The target was a DUF3024 domain-containing protein from Propionibacteriaceae.

Target sequence: MSMQRREIDLVELWCRERTPENGWKHHPVVPQITGRHIDLIADADGIKTPIARLRYFGSPRGEGSWVLHWRDAEGTFQIYRNLPAVDAVSEILDFLASDPDPLFWA

Starting binder sequence: SERDYESFEEFLADLNRQLFEDFLRPKRERENGEADFTVEDILYALAGERERRIRRYERAVAA

The two are predicted to dock like this:
């Protein structure tokens, strides 16, 4: 099963809301949707850097899971093991919005 | 229902069967167009679901 349009729309809206007017203290973020994951891309004055990956794992029974990944120093995405797999992408988005770990914004 | 099992061992055996069918049968997922799943991602998602299901069982039998 693929990502639902509603979930993609939530990520796109979340990214648009990351503005100084809303108190966002990091670079602007744009999503890049591919296959079964969404990359969050920081845009530092035209220099685009992936900072997180939201990976979707579909289930034959219709329930899906989302796993947060971070980008290590070598540029490889690794599972972020301080947040378990979740049933809704909004849980990952809320976690990221709480500014939980400077790892994502380095 | 979690309280319909005669033992934790019976529950766990059924749970492991369901998780195998849902998470470790990868051919169906690949045929649906997703090519970038890793074994690590599958196991992490499986571990999360297993933990949630065991906690639900424990709450049901404690009630």
């Amino acid at each position: 099963m693929s990502m639902q349009r509603r979930e993609i729309d939530l990520v796109e809206l979340w990214c648009r809301e990351r503005t100084p007017e809303n108190g966002w203290k990091h670079h602007p973020v744009v999503p890049q949707i591919t296959g079964r994951h969404i990359d969050l891309i920081a845009d530092a004055d035209g220099i685009k850097t992936p900072i997180a990956r939201l990976r979707y794992f579909g289930s034959p029974r219709g329930e899906g899971s989302w796993v947060l990944h971070w980008r290590d120093a070598e540029g490889t995405f690794q599972i972020y093991r301080n947040l378990p797999a979740v049933d809704a992408v909004s849980e990952i988005l809320d976690f990221l919005a709480s500014d939980p770990d400077p790892l994502f914004w380095a | 229902s979690e309280r319909d099992y005669e033992s934790f061992e019976e529950f766990l055996a059924d749970l492991n069967r369901q998780l195998f069918e849902d998470f470790l049968r990868p051919k169906r997922e690949r045929e649906n167009g997703e090519a970038d799943f890793t074994v690590e991602d599958i196991l992490y998602a499986l571990a999360g679901e297993r933990e949630r299901r065991i906690r639900r069982y424990e709450r049901a039998v404690a009630a």

All structures and binding effects described here were predicted by computation, and none was measured.

## Candidate 1: positions 29 and 41

The first candidate combined p.Glu29Asn in the binder's first helix with p.Asp41Tyr in its second, and predicted affinity fell. Both mutations removed a negative charge, but neither this candidate nor the starting design could be placed reliably on the target, so no particular contact explained the loss. The starting design remained the running best.

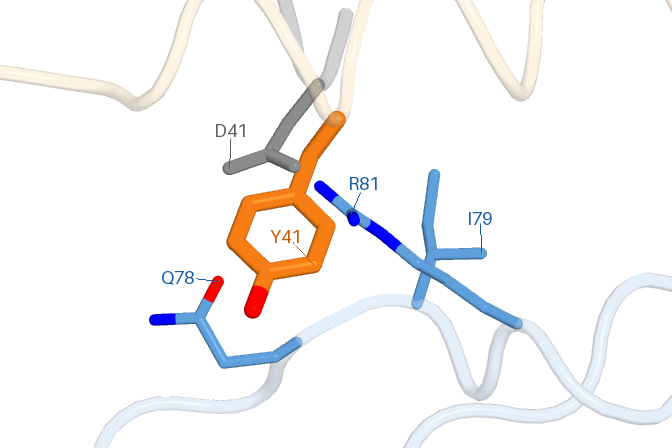
Binder mutation p.Asp41Tyr with target Gln78, Ile79 and Arg81, the old binder overlaid on the new pose (old side chain gray, new one orange, target residues blue). In every panel, a dashed line is a polar contact in that particular model; the description keeps to bonds found in a majority of the models.

## Candidate 2: positions 37 and 49

Pairing p.Phe37Tyr in the binder's loop with p.Glu49Tyr in helix 2 left predicted affinity about the same. Unlike the starting design, this model had interpretable contacts. Binder Tyr37 lay against target Arg55, Phe57, His69 and Ile79 and hydrogen-bonded to the histidine, while binder Tyr49 rested on target Ser59 and Glu63. These plausible contacts brought no net gain, and neither mutation was kept.

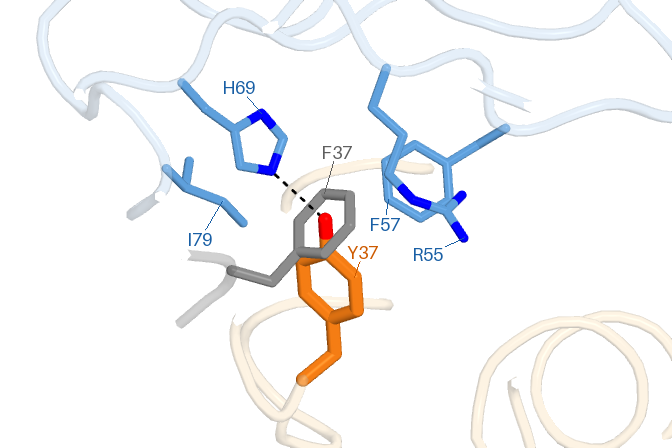
Binder mutation p.Phe37Tyr with target Arg55, Phe57, His69 and Ile79, the old binder overlaid on the new pose.

## Candidate 3: positions 23 and 49

With p.Phe23Leu in helix 1 and p.Glu49Leu in helix 2, predicted affinity fell below that of the starting design. Leucine replaced an aromatic ring at one site and a carboxylate at the other. There was no trustworthy binding geometry before or after, so the cause stayed unclear, and the pair was dropped.

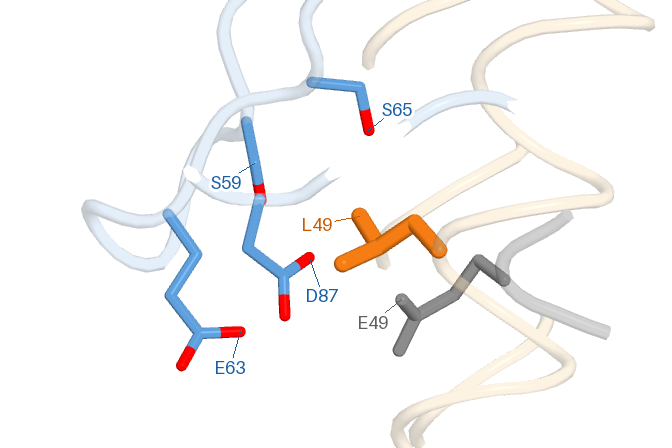
Binder mutation p.Glu49Leu with target Ser59, Glu63, Ser65 and Asp87.

## Candidate 4: position 36

The loop mutation p.Asp36Asn made little difference to predicted affinity. Binder Asn36 hydrogen-bonded to target Arg55 through its backbone, an interaction that does not require an amide side chain. The starting design, which offered no dependable contacts for comparison, stayed the running best.

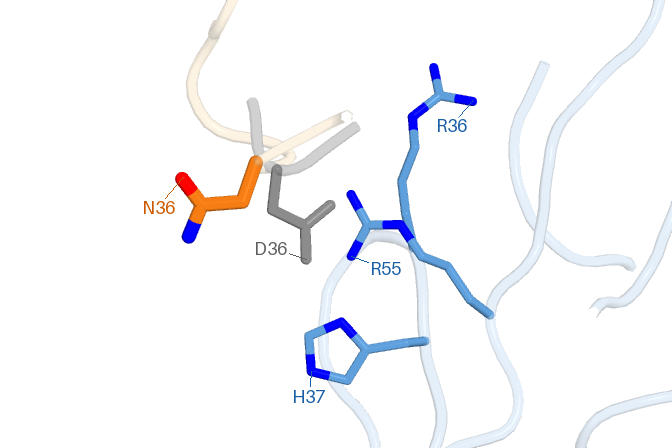
Binder mutation p.Asp36Asn with target Arg36, His37 and Arg55.

## Candidate 5: positions 16 and 37

Next came p.Asn16Gln in helix 1 with p.Phe37Ile in the loop, and predicted affinity rose. The binder now took up a defined position, with its Ile37 against target Phe57, a reasonable match between a branched hydrocarbon and an aromatic ring. Binder Gln16 made no persistent contact with the target. That made the isoleucine the easier change to rationalize, but neither mutation was tested alone. Both were carried forward in the new running best.

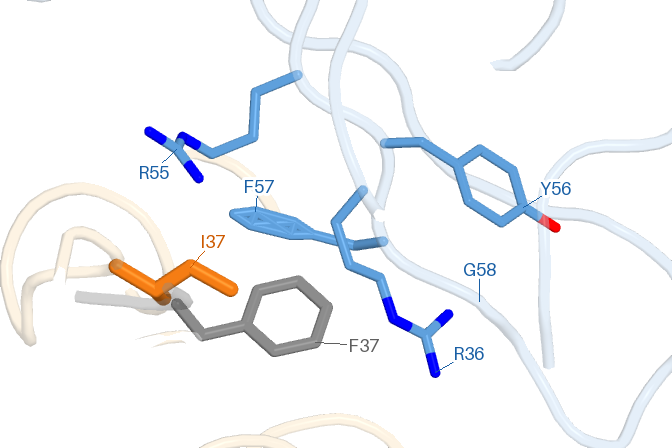
Binder mutation p.Phe37Ile with target Arg36, Arg55, Tyr56, Phe57 and Gly58.

## Candidate 6: position 49

Introduced alone into candidate 5, p.Glu49Tyr lowered predicted affinity. Binder Glu49 had sat close to target Glu63, so removing its charge might have been expected to relieve repulsion. Instead the binder's placement became uncertain. The old contact did not account for this result, and the mutation was set aside.

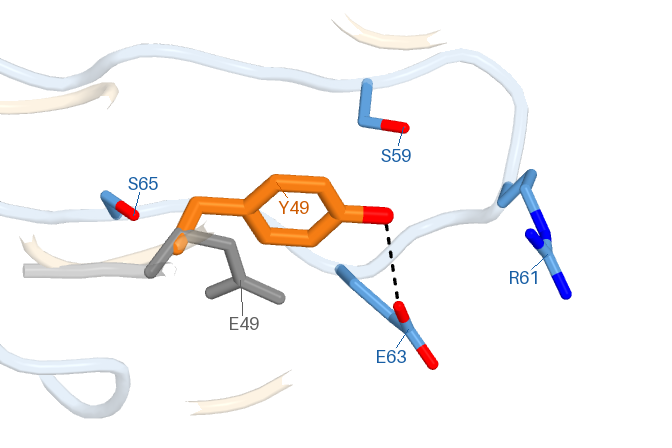
Binder mutation p.Glu49Tyr with target Ser59, Arg61, Glu63 and Ser65.

## Candidate 7: position 52

The helix 2 mutation p.Arg52Lys caused predicted affinity to fall. Binder Arg52 had formed a salt bridge with target Asp87, lain against that residue and Val86, and hydrogen-bonded to target Ser65 and the backbone of Ala85. With lysine, no reliable complex emerged. Positive charge alone was apparently insufficient, perhaps because a single amine cannot span the partners that a broad, flat guanidinium group can. The arginine stayed.

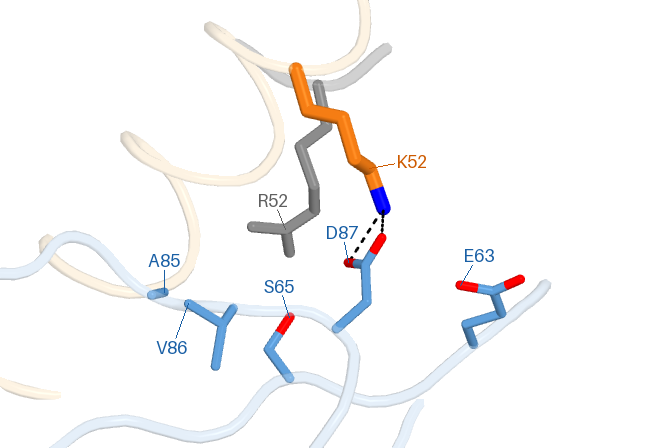
Binder mutation p.Arg52Lys with target Glu63, Ser65, Ala85, Val86 and Asp87.

## Candidate 8: positions 23 and 36

When p.Phe23Asn in helix 1 was combined with p.Asp36Leu in the loop, predicted affinity fell sharply. Binder Phe23 had only grazed target Ser65, whereas binder Asp36 had formed a salt bridge with target Arg55, which leucine cannot do. The candidate had no settled position and was discarded. Losing the ion pair was one possible cause, but replacing a large hydrophobic residue with asparagine could also have unsettled the binder's own fold.

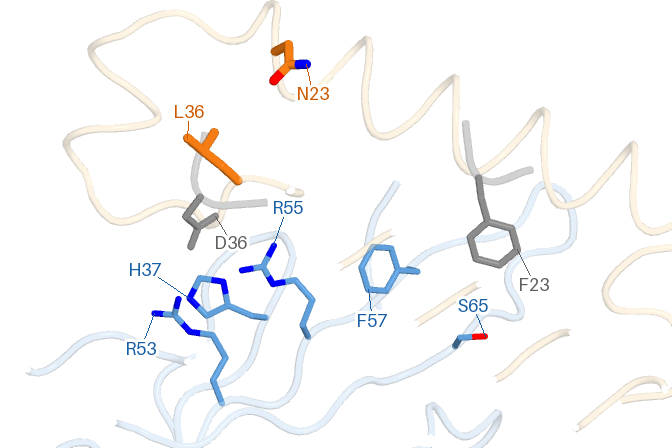
Binder mutations p.Asp36Leu and p.Phe23Asn with target His37, Arg53, Arg55, Phe57 and Ser65.

## Candidate 9: position 45

A single change in helix 2, p.Ala45Met, produced a large fall in predicted affinity. The methyl group of binder Ala45 had sat directly against target Phe57. Methionine is also hydrophobic but much longer, and with it the docking became ill defined. The likeliest reading was that the helix approached the target too closely here to admit the extra bulk. Alanine was retained.

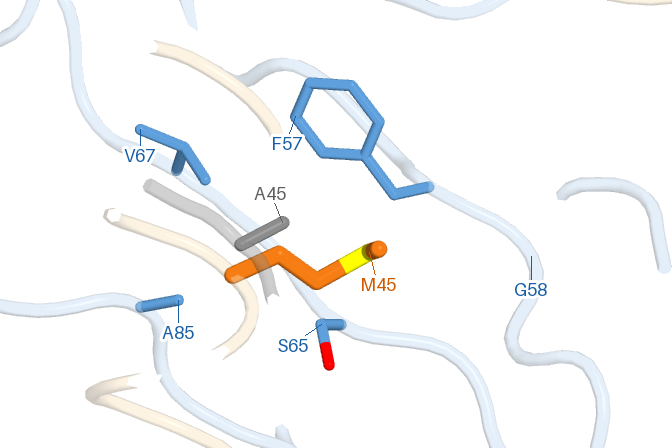
Binder mutation p.Ala45Met with target Phe57, Gly58, Ser65, Val67 and Ala85.

## Candidate 10: positions 52 and 56

This candidate carried p.Arg52Asn and p.Arg56Ile in helix 2, and its predicted affinity fell far below the running best. Binder Arg52 had paired with target Asp87 and hydrogen-bonded nearby, while binder Arg56 had paired with target Glu63. The shorter, neutral replacements could form neither salt bridge, which probably explained why no convincing complex was found. Their separate costs were unknown, and both were rejected.

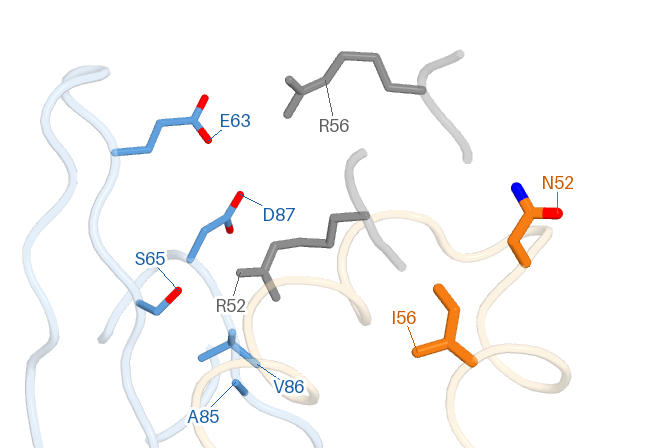
Binder mutations p.Arg52Asn and p.Arg56Ile with target Glu63, Ser65, Ala85, Val86 and Asp87, the variant overlaid on the earlier design's pose.

## Candidate 11: positions 22 and 34

Together, p.Asp22Asn in helix 1 and p.Glu34Ala in the loop sent predicted affinity steeply down. Binder Asp22 had rested against target Pro60 and Arg61, forming a salt bridge with the latter, and binder Glu34 had lain against target Arg36 in another ion pair. Without these acids the binding mode was unresolved. This suggested that charge pairing with the target's arginines mattered, without showing which acid mattered more. Candidate 5 remained the running best.

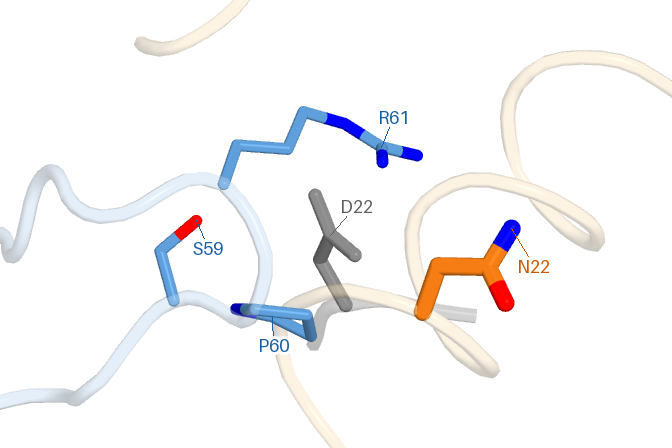
Binder mutation p.Asp22Asn with target Ser59, Pro60 and Arg61, the variant overlaid on the earlier design's pose.

## Candidate 12: position 40

After p.Glu40Ala in helix 2, predicted affinity fell. Binder Glu40 had extended along target Ile79 and Arg81, with its carboxylate paired to the arginine. Alanine suits a helix well but supplies neither that reach nor that charge, so the lost interactions were a likely cause. The candidate could not be positioned with confidence and was not kept.

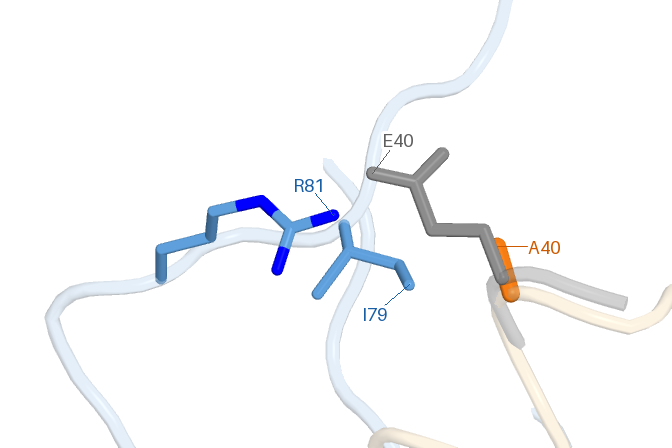
Binder mutation p.Glu40Ala with target Ile79 and Arg81.

## Candidate 13: positions 22 and 49

Combining p.Asp22Lys in helix 1 with p.Glu49Met in helix 2 made predicted affinity fall a long way. Lysine put a positive charge where binder Asp22 had paired with target Arg61, plausibly turning attraction into repulsion. Methionine removed the binder's like charge near target Glu63, but could have carried a cost of its own, as tyrosine had in candidate 6. No dependable arrangement was found, and the running best was unchanged.

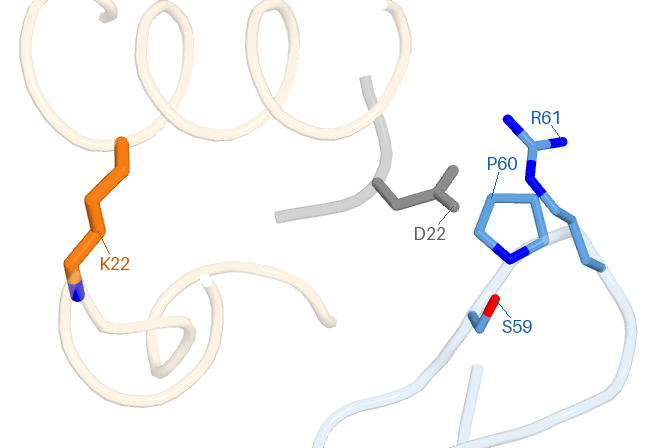
Binder mutation p.Asp22Lys with target Ser59, Pro60 and Arg61, the variant overlaid on the earlier design's pose.

## Candidate 14: positions 36 and 40

With p.Asp36Gly in the loop and p.Glu40Met in helix 2, predicted affinity fell heavily. The original acids had formed salt bridges with target Arg55 and Arg81, respectively, and without them the binder's orientation was uncertain. Methionine offered length without charge, and glycine may also have loosened the loop. The result fitted a preference for acids facing these arginines, although neutralizing binder Asp36 alone had changed little in the poorly placed starting design. Neither mutation was retained.

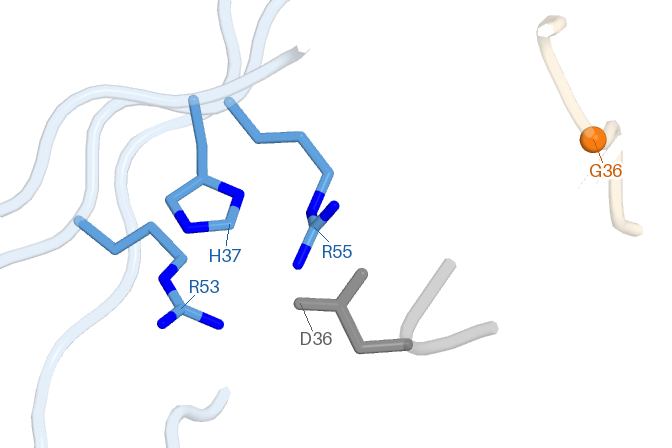
Binder mutation p.Asp36Gly with target His37, Arg53 and Arg55.

## Candidate 15: position 48

The mutation p.Gly48Ser in helix 2 brought a fall in predicted affinity. Binder Gly48 had made only glancing contact with target Ala85, and the serine variant had no clear binding geometry. A light contact need not mean spare room: even a small polar side chain may have crowded this target loop. Candidate 5 was still the running best.

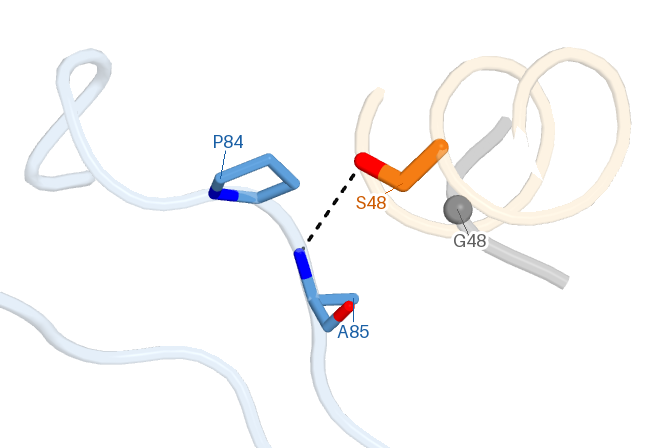
Binder mutation p.Gly48Ser with target Pro84 and Ala85.

## Candidate 16: position 26

With p.Pro26Phe in helix 1, predicted affinity rose sharply. Binder Pro26 had made no lasting contact with the target, whereas Phe26 settled against target Phe57. Burying more of that aromatic surface was a likely source of the gain. Removing proline may also have helped, since it lacks the backbone amide hydrogen needed for regular helical bonding.

The interface shifted elsewhere too. Binder Arg25 gained a hydrogen bond to the backbone of target Gly58, and the backbone of binder Asp36 gained one to target Arg55. Binder Asp22 and Glu34 no longer lay against target Pro60 and Arg36, respectively, and binder Asp41 lost its salt bridge with target Arg55. This candidate became the running best.

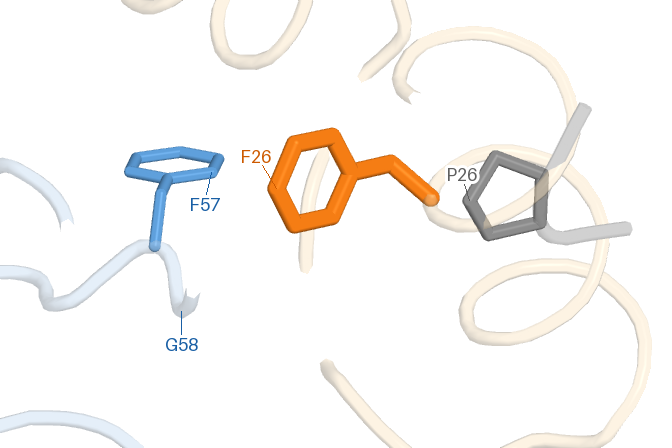
Binder mutation p.Pro26Phe with target Phe57 and Gly58, the old binder overlaid on the new pose.

## Candidate 17: positions 37 and 49

Adding p.Ile37Trp in the loop and p.Glu49Tyr in helix 2 to candidate 16 raised predicted affinity. Binder Ile37 had contacted target Arg55 and Phe57. The tryptophan kept the Phe57 contact and met target Arg36 in place of Arg55, its broad indole ring being a suitable partner for both aromatic and cationic groups. Binder Glu49 had by then no consistent partner, but Tyr49 hydrogen-bonded to target Arg61 and Glu63 and leaned against the glutamate.

Binder Asp41 recovered its salt bridge with target Arg55, and binder Arg52 its hydrogen bond to target Ser65. Meanwhile, binder Gln18 lost contact with target Arg61, and binder Asp36 lost its backbone hydrogen bond to target Arg55. Both mutations were kept, but neither could be credited alone. Since p.Glu49Tyr had been unfavorable in candidate 6, either its effect depended on its surroundings or the tryptophan outweighed its cost.

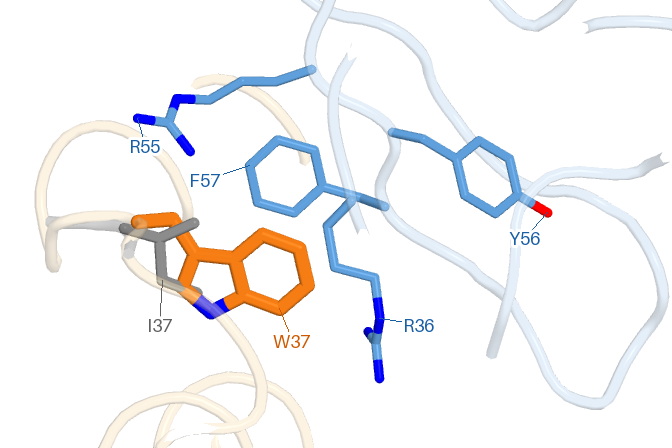
Binder mutation p.Ile37Trp with target Arg36, Arg55, Tyr56 and Phe57.

## The resulting design

Candidate 17 was the best design overall, carrying p.Asn16Gln, p.Pro26Phe, p.Phe37Trp and p.Glu49Tyr relative to the start. Its predicted affinity was far above that of the starting design, and its interface was modelled with confidence.

Final binder sequence: SERDYESFEEFLADLQRQLFEDFLRFKRERENGEADWTVEDILYALAGYRERRIRRYERAVAA

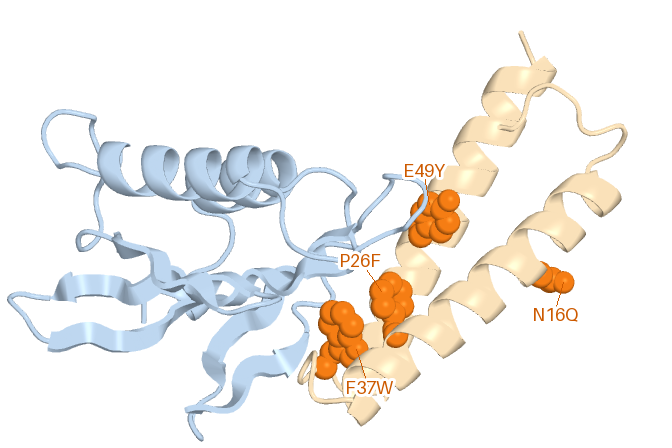
The whole final complex, with the target pale blue, the binder pale orange and the side chains that differ from the start as orange spheres.

## What this target wanted from a binder

The predictions favored hydrophobic cover around target Phe57, supplied by binder Phe26, Trp37 and Ala45. Phenylalanine in place of proline at position 26 was the only gain traced to a single mutation. At position 37, isoleucine and tryptophan each appeared in a favorable pair. Binder Tyr44, never varied, extended the interface across target Val67, Ile79, Arg81 and Pro84 and hydrogen-bonded to the target's backbone.

Around that center, the models favored complementary charges. Binder Asp22 faced target Arg61, binder Glu29 faced target Arg36, binder Asp36 and Asp41 faced target Arg55, and binder Glu40 faced target Arg81. Among these acids, only Glu40 was shown to matter by a single mutation. Binder position 52 preferred arginine to lysine beside target Ser65, Ala85 and Asp87, while binder Arg56 paired with target Glu63. Tyrosine at position 49 accompanied a gain only with binder Phe26 and Trp37 present.

The predictions argued against stripping or reversing these paired charges, and against enlarging binder Ala45 or Gly48, where small residues appeared to let helix 2 lie close to the target.